The target is a DUF304 domain-containing protein from Bacteroidota, possibly a single domain of it.

Target sequence: MKIQYKKKRLKYYLYFGIAWMLLGVMTLLFNEQLRWNDYAYIVLGMLHIGTYIYESRNQYLSIEDGFICKNSLFKKRINLSAVTCIKSVSGNYVLKTAKREMKIDVGLIDELSLLELNKILSKLNLEPSKTIFF

Starting nanobody, numbered sequentially along the chain: QVQLVETGGGLVQPGGSLKLSCAASGSISDDDIVGWYRQAPGKQRELVATMLDDGNTYSEDSVKGRFTISRDNAKNTVYLQMNSLKPEDTAVYYCNAFFLSSGYRDYWGQGTQVTVSS

Backbone model:
């Protein structure tokens, strides 16, 4: 199961990536001299498009076989059975284990995926004082 | 191991209807999250509709009011009734079951093609 990013976030990276690439191509076509900032536009475009591709394929979270994984460049994985505490900090979730914690930015999550995530977290066997899902 | 098999896909004209079925080889209980996803050509798989363990259903805004998810636990079958179909609904539709009581396991069907074209 993948917990998806909001569609607006993914569209932002795609549209800005295309815009930067178009600016870079236009400056190369209209200028006979290669300038440092012409390369910068293309680099920014590739970075935005690269981010779009990565986030579209991996999404925000993966939940499989009792594990929850945050799909950043440095992937972080927590066993749901090992979660001892769920807290809310500034509207974001913090899942704590004995050794690790995972911050989940709720504002990045698509509304339907958030409903699924909340149901999964509410089913963890935690004491009411240890969870925001009592 | 649970297997999910989708049926009911096909070619339909715009404004038409289809009912997709997903048969599970194992028991689906009220505790399990079931849903339908779709993947259009060149796009990522997206959630279309889901039914939570309390029986409440939720749908993507683009299909709300047109698509209805239901299930029959006695038959271990999940349904997606699709009405007022549009060409943009053309995709491979996947059944998903997420088993909360069995260690949070995720099962997918092979998918069924739905094509909306005149």
């Amino acid at each position: 199961m993948k917990i998806q990013y909001k569609k607006k976030r993914l569209k932002y990276y795609l549209y800005f990536g295309i815009a930067w690439m178009l600016l870079g191509v236009m400056t190369l076509l209209f200028n006979e001299q290669l300038r440092w900032n012409d390369y910068a536009y293309i680099v920014l475009g590739m970075l935005h498009i690269g981010t779009y591709i990565y986030e579209s394929r991996n999404q925000y979270l993966s939940i499989e076989d009792g594990f929850i994984c945050k799909n950043s460049l440095f992937k972080k994985r927590i066993n749901l059975s090992a979660v001892t505490c769920i807290k809310s900090v500034s509207g974001n979730y913090v899942l704590k284990t004995a050794k690790r914690e995972m911050k989940i930015d709720v504002g990045l999550i698509d509304e339907l995926s958030l409903l699924e995530l909340n149901k999964i977290l509410s089913k963890l066997n935690l004491e009411p004082s240890k969870t925001i899902f009592f | 191991q649970v297997q999910l098999v989708e049926t009911g896909g096909g070619l339909v004209q715009p404004g038409g209807s289809l009912k997709l079925s997903c048969a599970a080889s194992g028991s689906i209980s009220d505790d399990d999250i079931v849903g339908w996803y779709r993947q259009a050509p060149g796009k990522q798989r997206e959630l279309v509709a889901t039914m939570l363990d309390d029986g409440n259903t939720y749908s993507e805004d683009s299909v709300k009011g047109r698509f209805t998810i239901s299930r029959d636990n006695a038959k271990n079958t999940v349904y997606l009734q699709m009405n007022s179909l549009k060409p943009e609904d053309t995709a491979v539709y996947y059944c998903n079951a997420f088993f909360l009581s069995s260690g949070y396991r995720d099962y997918w069907g092979q998918g069924t093609q739905v094509t909306v074209s005149s």

All structures and outcomes here reflect a computational prediction of the interface, and none was measured in the laboratory.

In trial 1, the complex between the target and the G55→N variant is predicted to be tighter than that of the starting design. Neither side chain at this CDR2 position makes steady contact with the target. Elsewhere, binder D30 gains a backbone hydrogen bond to target K119, and binder D31 and T50 settle against target K123 and L112, respectively. Binder Y37 loses its hydrogen bond to target E116, and binder D53 lets go of K119. The benefit is presumably indirect, perhaps through loop shape. N55 is carried forward.

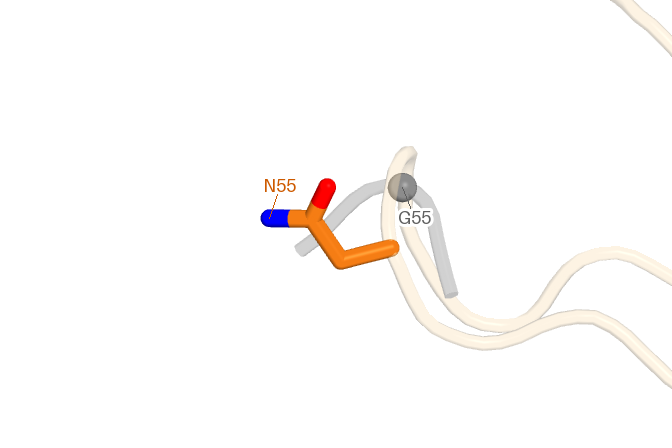
G55→N, with no target residue near enough to draw; close-ups show the old side chain in gray, the new one in orange and target residues in blue. Dashes in these pictures mark polar contacts in a single prediction; only those that persist from model to model count as bonds in the text.

In trial 2, with L100→T, predicted binding is diminished relative to the best design so far. The CDR3 leucine lies against target I120 and K123, whereas threonine only grazes I120. A shorter, more polar side chain probably cannot cover this nonpolar patch of helix. L100 stays.

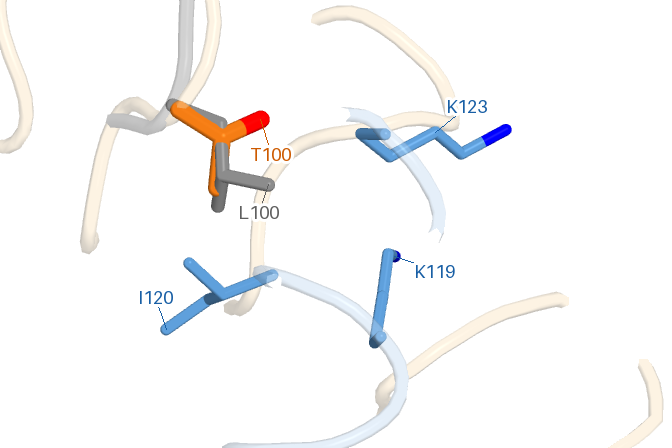
L100→T beside target K119, I120 and K123.

In trial 3, Y58→E is expected to strengthen the complex. The CDR2 tyrosine rests on target L112, and the glutamate reaches both L112 and L115. Binder I33, R45 and E46 gain contacts with target I120, Q4 and K7, respectively, while binder D31 and D106 lose packing against target K123 and M1. Glutamate may lay its methylenes on the leucines and leave its charge in water. The best design so far now carries G55→N + Y58→E.

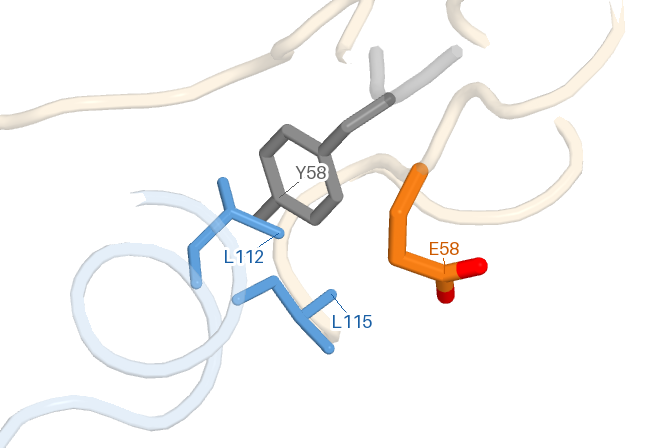
Y58→E beside target L112 and L115.

In trial 4, the predicted outcome for D30→Q, compared with the best design so far, is a wash. Both CDR1 residues make a backbone hydrogen bond to target K119, which plausibly explains why the charge is dispensable. The mutation is not kept.

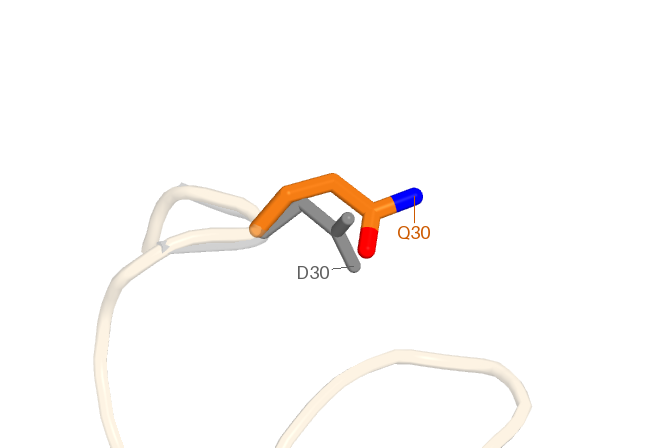
D30→Q, with no target residue near enough to draw.

Trial 5 models G103→Q, which appears to leave binding unaffected. The CDR3 glycine pairs backbone to backbone with target D65, and glutamine extends this pairing to G66. The added side chain seems to contribute little, and G103 is retained.

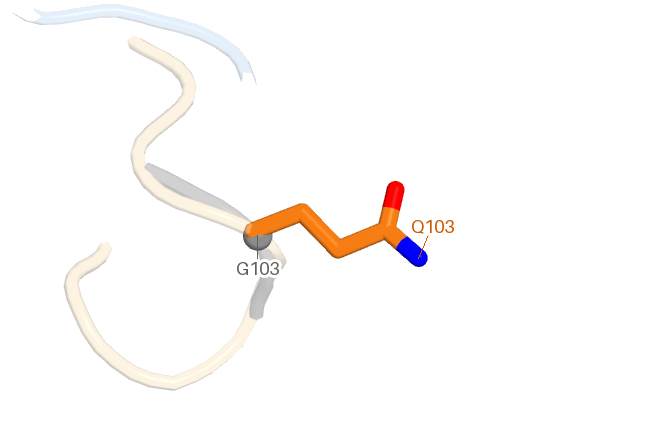
G103→Q, with no target residue close enough to appear.

In trial 6, the N96→Q variant is predicted to bind about as tightly as the best design so far. Either amide at the base of CDR3 only brushes target M1. Binder D106 gains packing against M1, without evident benefit. N96 stays.

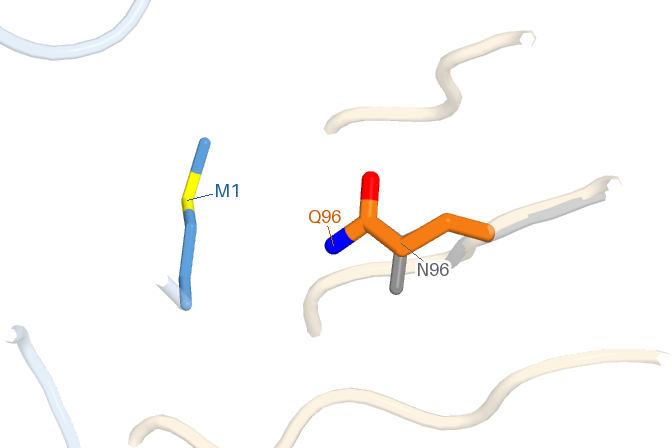
N96→Q beside target M1.

In trial 7, with E58→L, modeled binding is sharply diminished. Leucine keeps the contact with target L115 but loses L112, and binder framework residues R45 and L47 lose their backbone hydrogen bonds to target Q4. Although the neighboring target residues are nonpolar, glutamate outperforms both leucine and tyrosine. Its flexibility or charge may help seat the framework, but the contacts reveal no charged partner. E58 is retained.

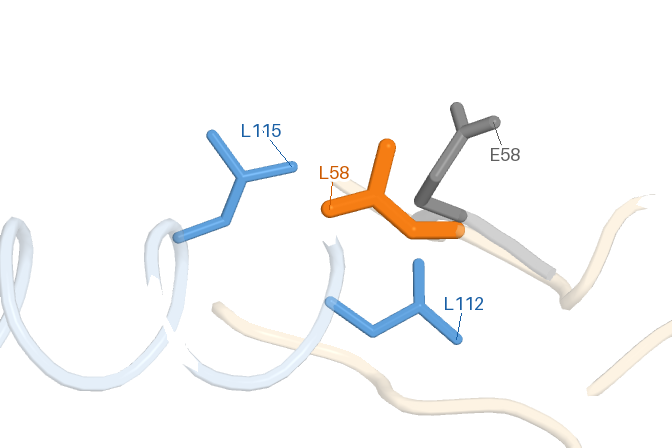
E58→L beside target L112 and L115.

In trial 8, D31→E is expected to leave the complex about as stable as before. The longer CDR1 side chain loses the salt bridge to target K123, while the backbone hydrogen bond to target K119 persists. That salt bridge therefore seems to be worth little. The mutation is not adopted.

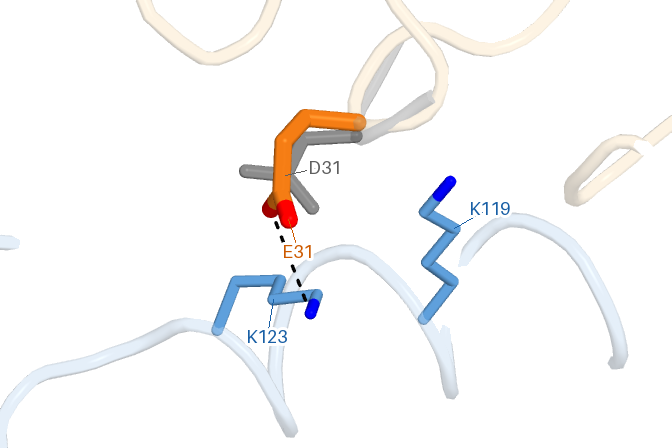
D31→E beside target K119 and K123.

In trial 9, the predicted outcome for F98→S is a loss against the best design so far. The CDR3 phenylalanine spans target M1, I63 and I120, but serine reaches only M1. Binder L100 also comes away from target I120 and K123, and binder D31 loses its hydrogen bond to target K119. New backbone pairing from binder residues 102–104 does not compensate. The ring probably fills a hydrophobic site between the target's strands and helix, and F98 stays.

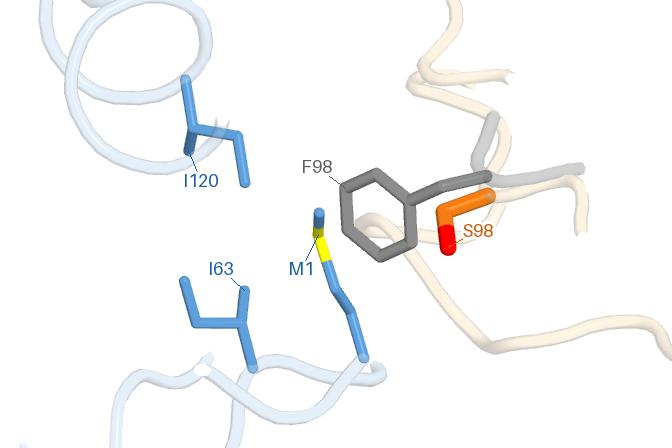
F98→S beside target M1, I63 and I120.

Trial 10 models R105→K, with no apparent effect on binding. The CDR3 arginine hardly meets target D65, whereas lysine forms a salt bridge with it. An ion pair at the rim may only repay the cost of displacing water. R105 is retained.

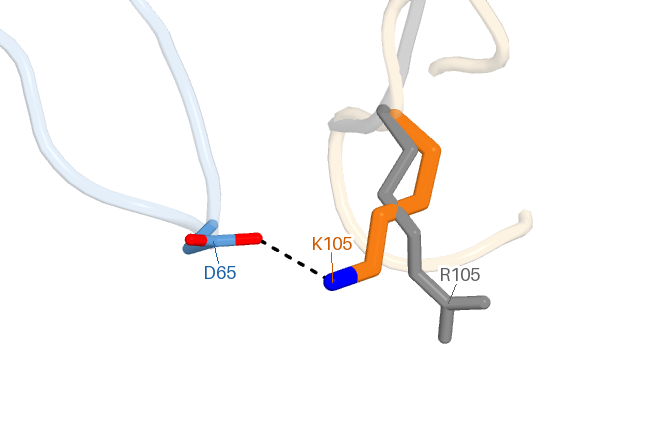
R105→K beside target D65.

In trial 11, the D106→M variant is predicted to bind far less tightly than the best design so far. The CDR3 aspartate hydrogen-bonds to the backbone of target M1, which methionine's side chain cannot do in the same way. The nanobody adopts a different pose, with M106 against target I132 and F133. This suggests that the polar contact helps fix the binder's orientation. D106 stays.

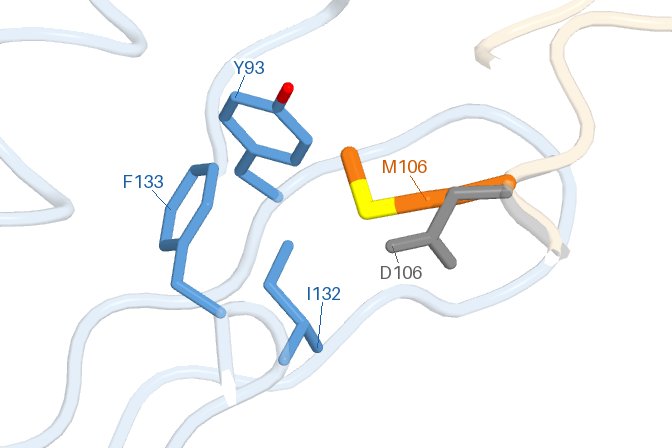
D106→M with target Y93, I132 and F133, the old binder superimposed on the new pose.

In trial 12, with G103→A, predicted binding appears unaffected. Alanine loses the backbone hydrogen bond to target D65 and only skims D65 and G66. Since glycine, glutamine and alanine fare alike, neither that bond nor the side chain seems decisive. The mutation is not kept.

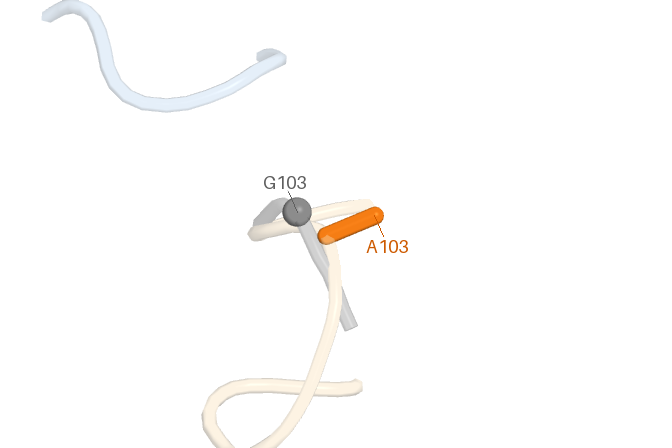
G103→A, with no target residue in drawing range.

In trial 13, L100→I is expected to leave the strength of the complex essentially unchanged. Isoleucine preserves the contacts with target I120 and K123 and adds K119, while binder Q44 meets target S56. Threonine is also β-branched yet fares worse, so nonpolar bulk probably matters more here than branching. L100 is retained.

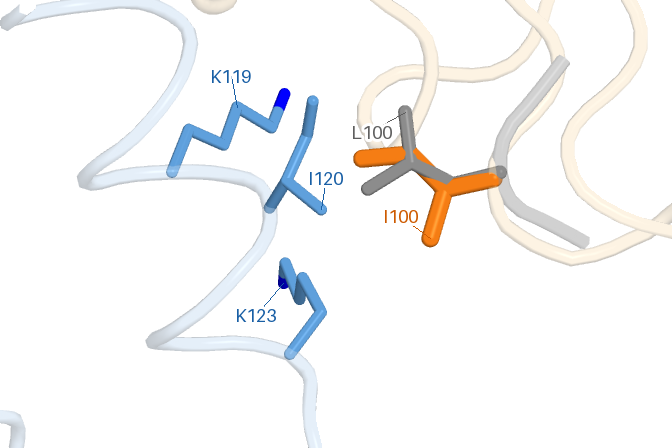
L100→I beside target K119, I120 and K123.

In trial 14, the predicted outcome for I33→Q is a large loss. The CDR1 isoleucine nestles among target M1, E116, K119 and I120, and with glutamine the binder cannot be placed reliably. The likely cause is a polar amide in a site lined by nonpolar side chains and the aliphatic stems of charged ones. I33 stays.

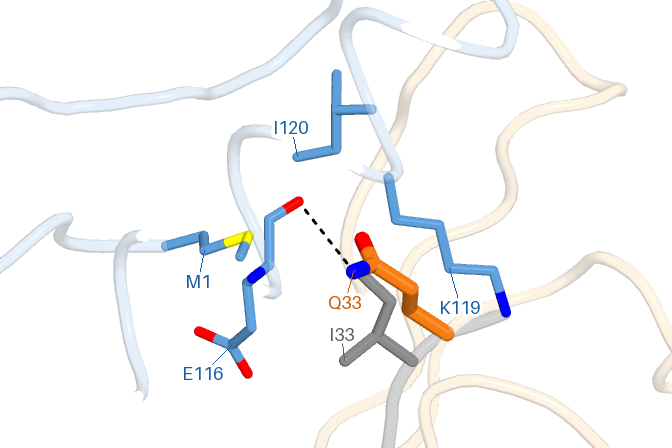
I33→Q with target M1, E116, K119 and I120.

Trial 15 models L52→R, which appears to impair binding severely. The CDR2 leucine sits against target L115 and E116 and makes a backbone hydrogen bond to K119. The variant yields no trustworthy binding arrangement. Arginine may be too long and polar for this spot, and its charge could be repelled by K119. The mutation is discarded.

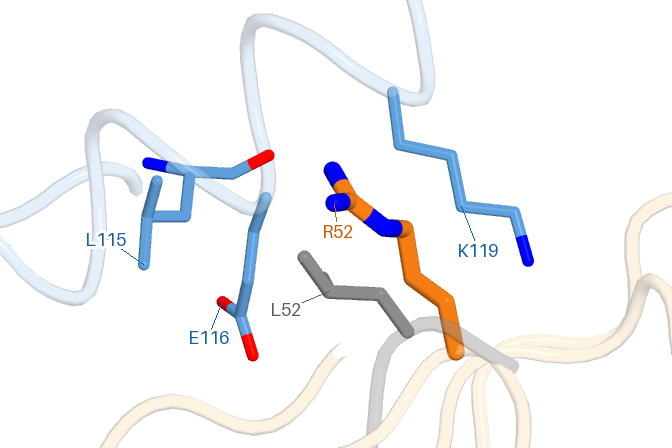
L52→R with target L115, E116 and K119, the variant superimposed on the earlier design's pose.

In trial 16, the R105→N variant is predicted to bind about as tightly as the best design so far. Where arginine makes only glancing contact, asparagine rests against target D65 and hydrogen-bonds to its side chain and backbone. Binder G103, Y104 and D106 also gain contacts, while binder I33 loses target M1. As with lysine, closer engagement of D65 brings no evident advantage. R105 stays.

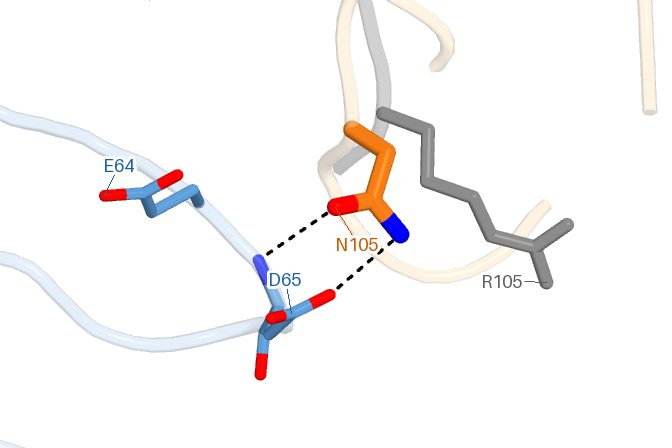
R105→N beside target E64 and D65.

In trial 17, with D31→G, modeled binding appears unaffected. Glycine keeps the backbone hydrogen bond to target K119 but gives up the salt bridge to K123, and binder D30 loses its own bond to K119. Together with the glutamate variant, this suggests that the side chain at position 31 is expendable. The mutation is not adopted.

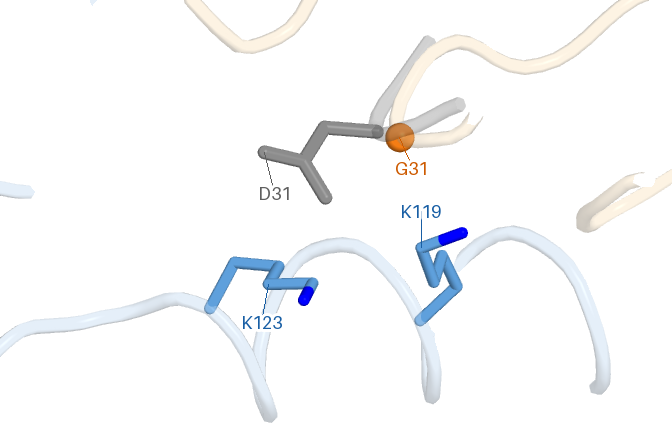
D31→G beside target K119 and K123.

In trial 18, L52→K is expected to weaken the complex greatly. Leucine's fit against target L115 and E116 gives way to a model with no dependable placement of the binder. Lysine thus behaves like arginine, implying that a long cationic side chain is unsuitable here despite the nearby acid E116. These trials do not separate the new charge from the lost leucine packing. L52 is retained.

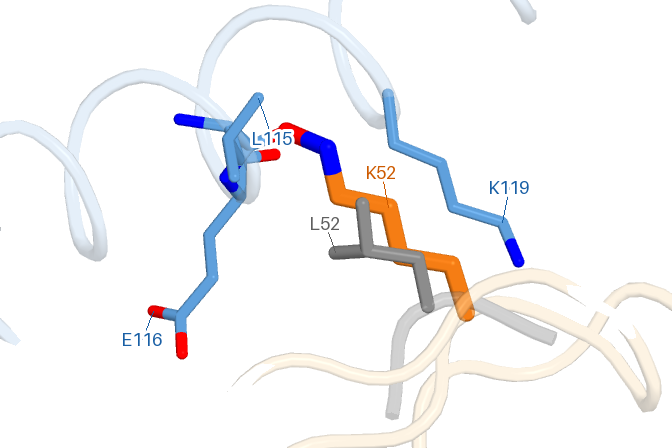
L52→K with target L115, E116 and K119.

The best design overall is G55→N + Y58→E. It is predicted to bind far better than the starting nanobody, and its interface is modeled with confidence.

Final sequence: QVQLVETGGGLVQPGGSLKLSCAASGSISDDDIVGWYRQAPGKQRELVATMLDDNNTESEDSVKGRFTISRDNAKNTVYLQMNSLKPEDTAVYYCNAFFLSSGYRDYWGQGTQVTVSS

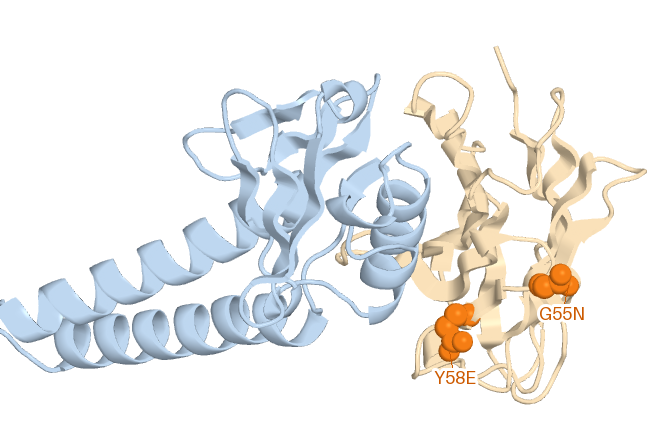
The whole final complex, with the target in pale blue, the binder in pale orange and the side chains that differ from the start as orange spheres.

The predictions favor a binder that covers the target's helical face from L112 to K123, together with the adjoining strand residues M1 and I63. Nonpolar side chains appear to carry this interface: isoleucine at binder position 33, leucine at 52, phenylalanine at 98, and leucine or isoleucine at 100. Aspartate at 106 seems to anchor the pose through the backbone of target M1. Glutamate is preferred at binder position 58, over target L112 and L115, and asparagine is preferred to glycine at 55 despite making no steady contact.

Binder positions 30, 31, 96, 103 and 105 tolerate the substitutions tried, and extra polar contacts with target D65 bring no predicted gain. The models argue against glutamine at 33, positive charge at 52, leucine at 58, small polar residues at 98 or 100, and methionine at 106.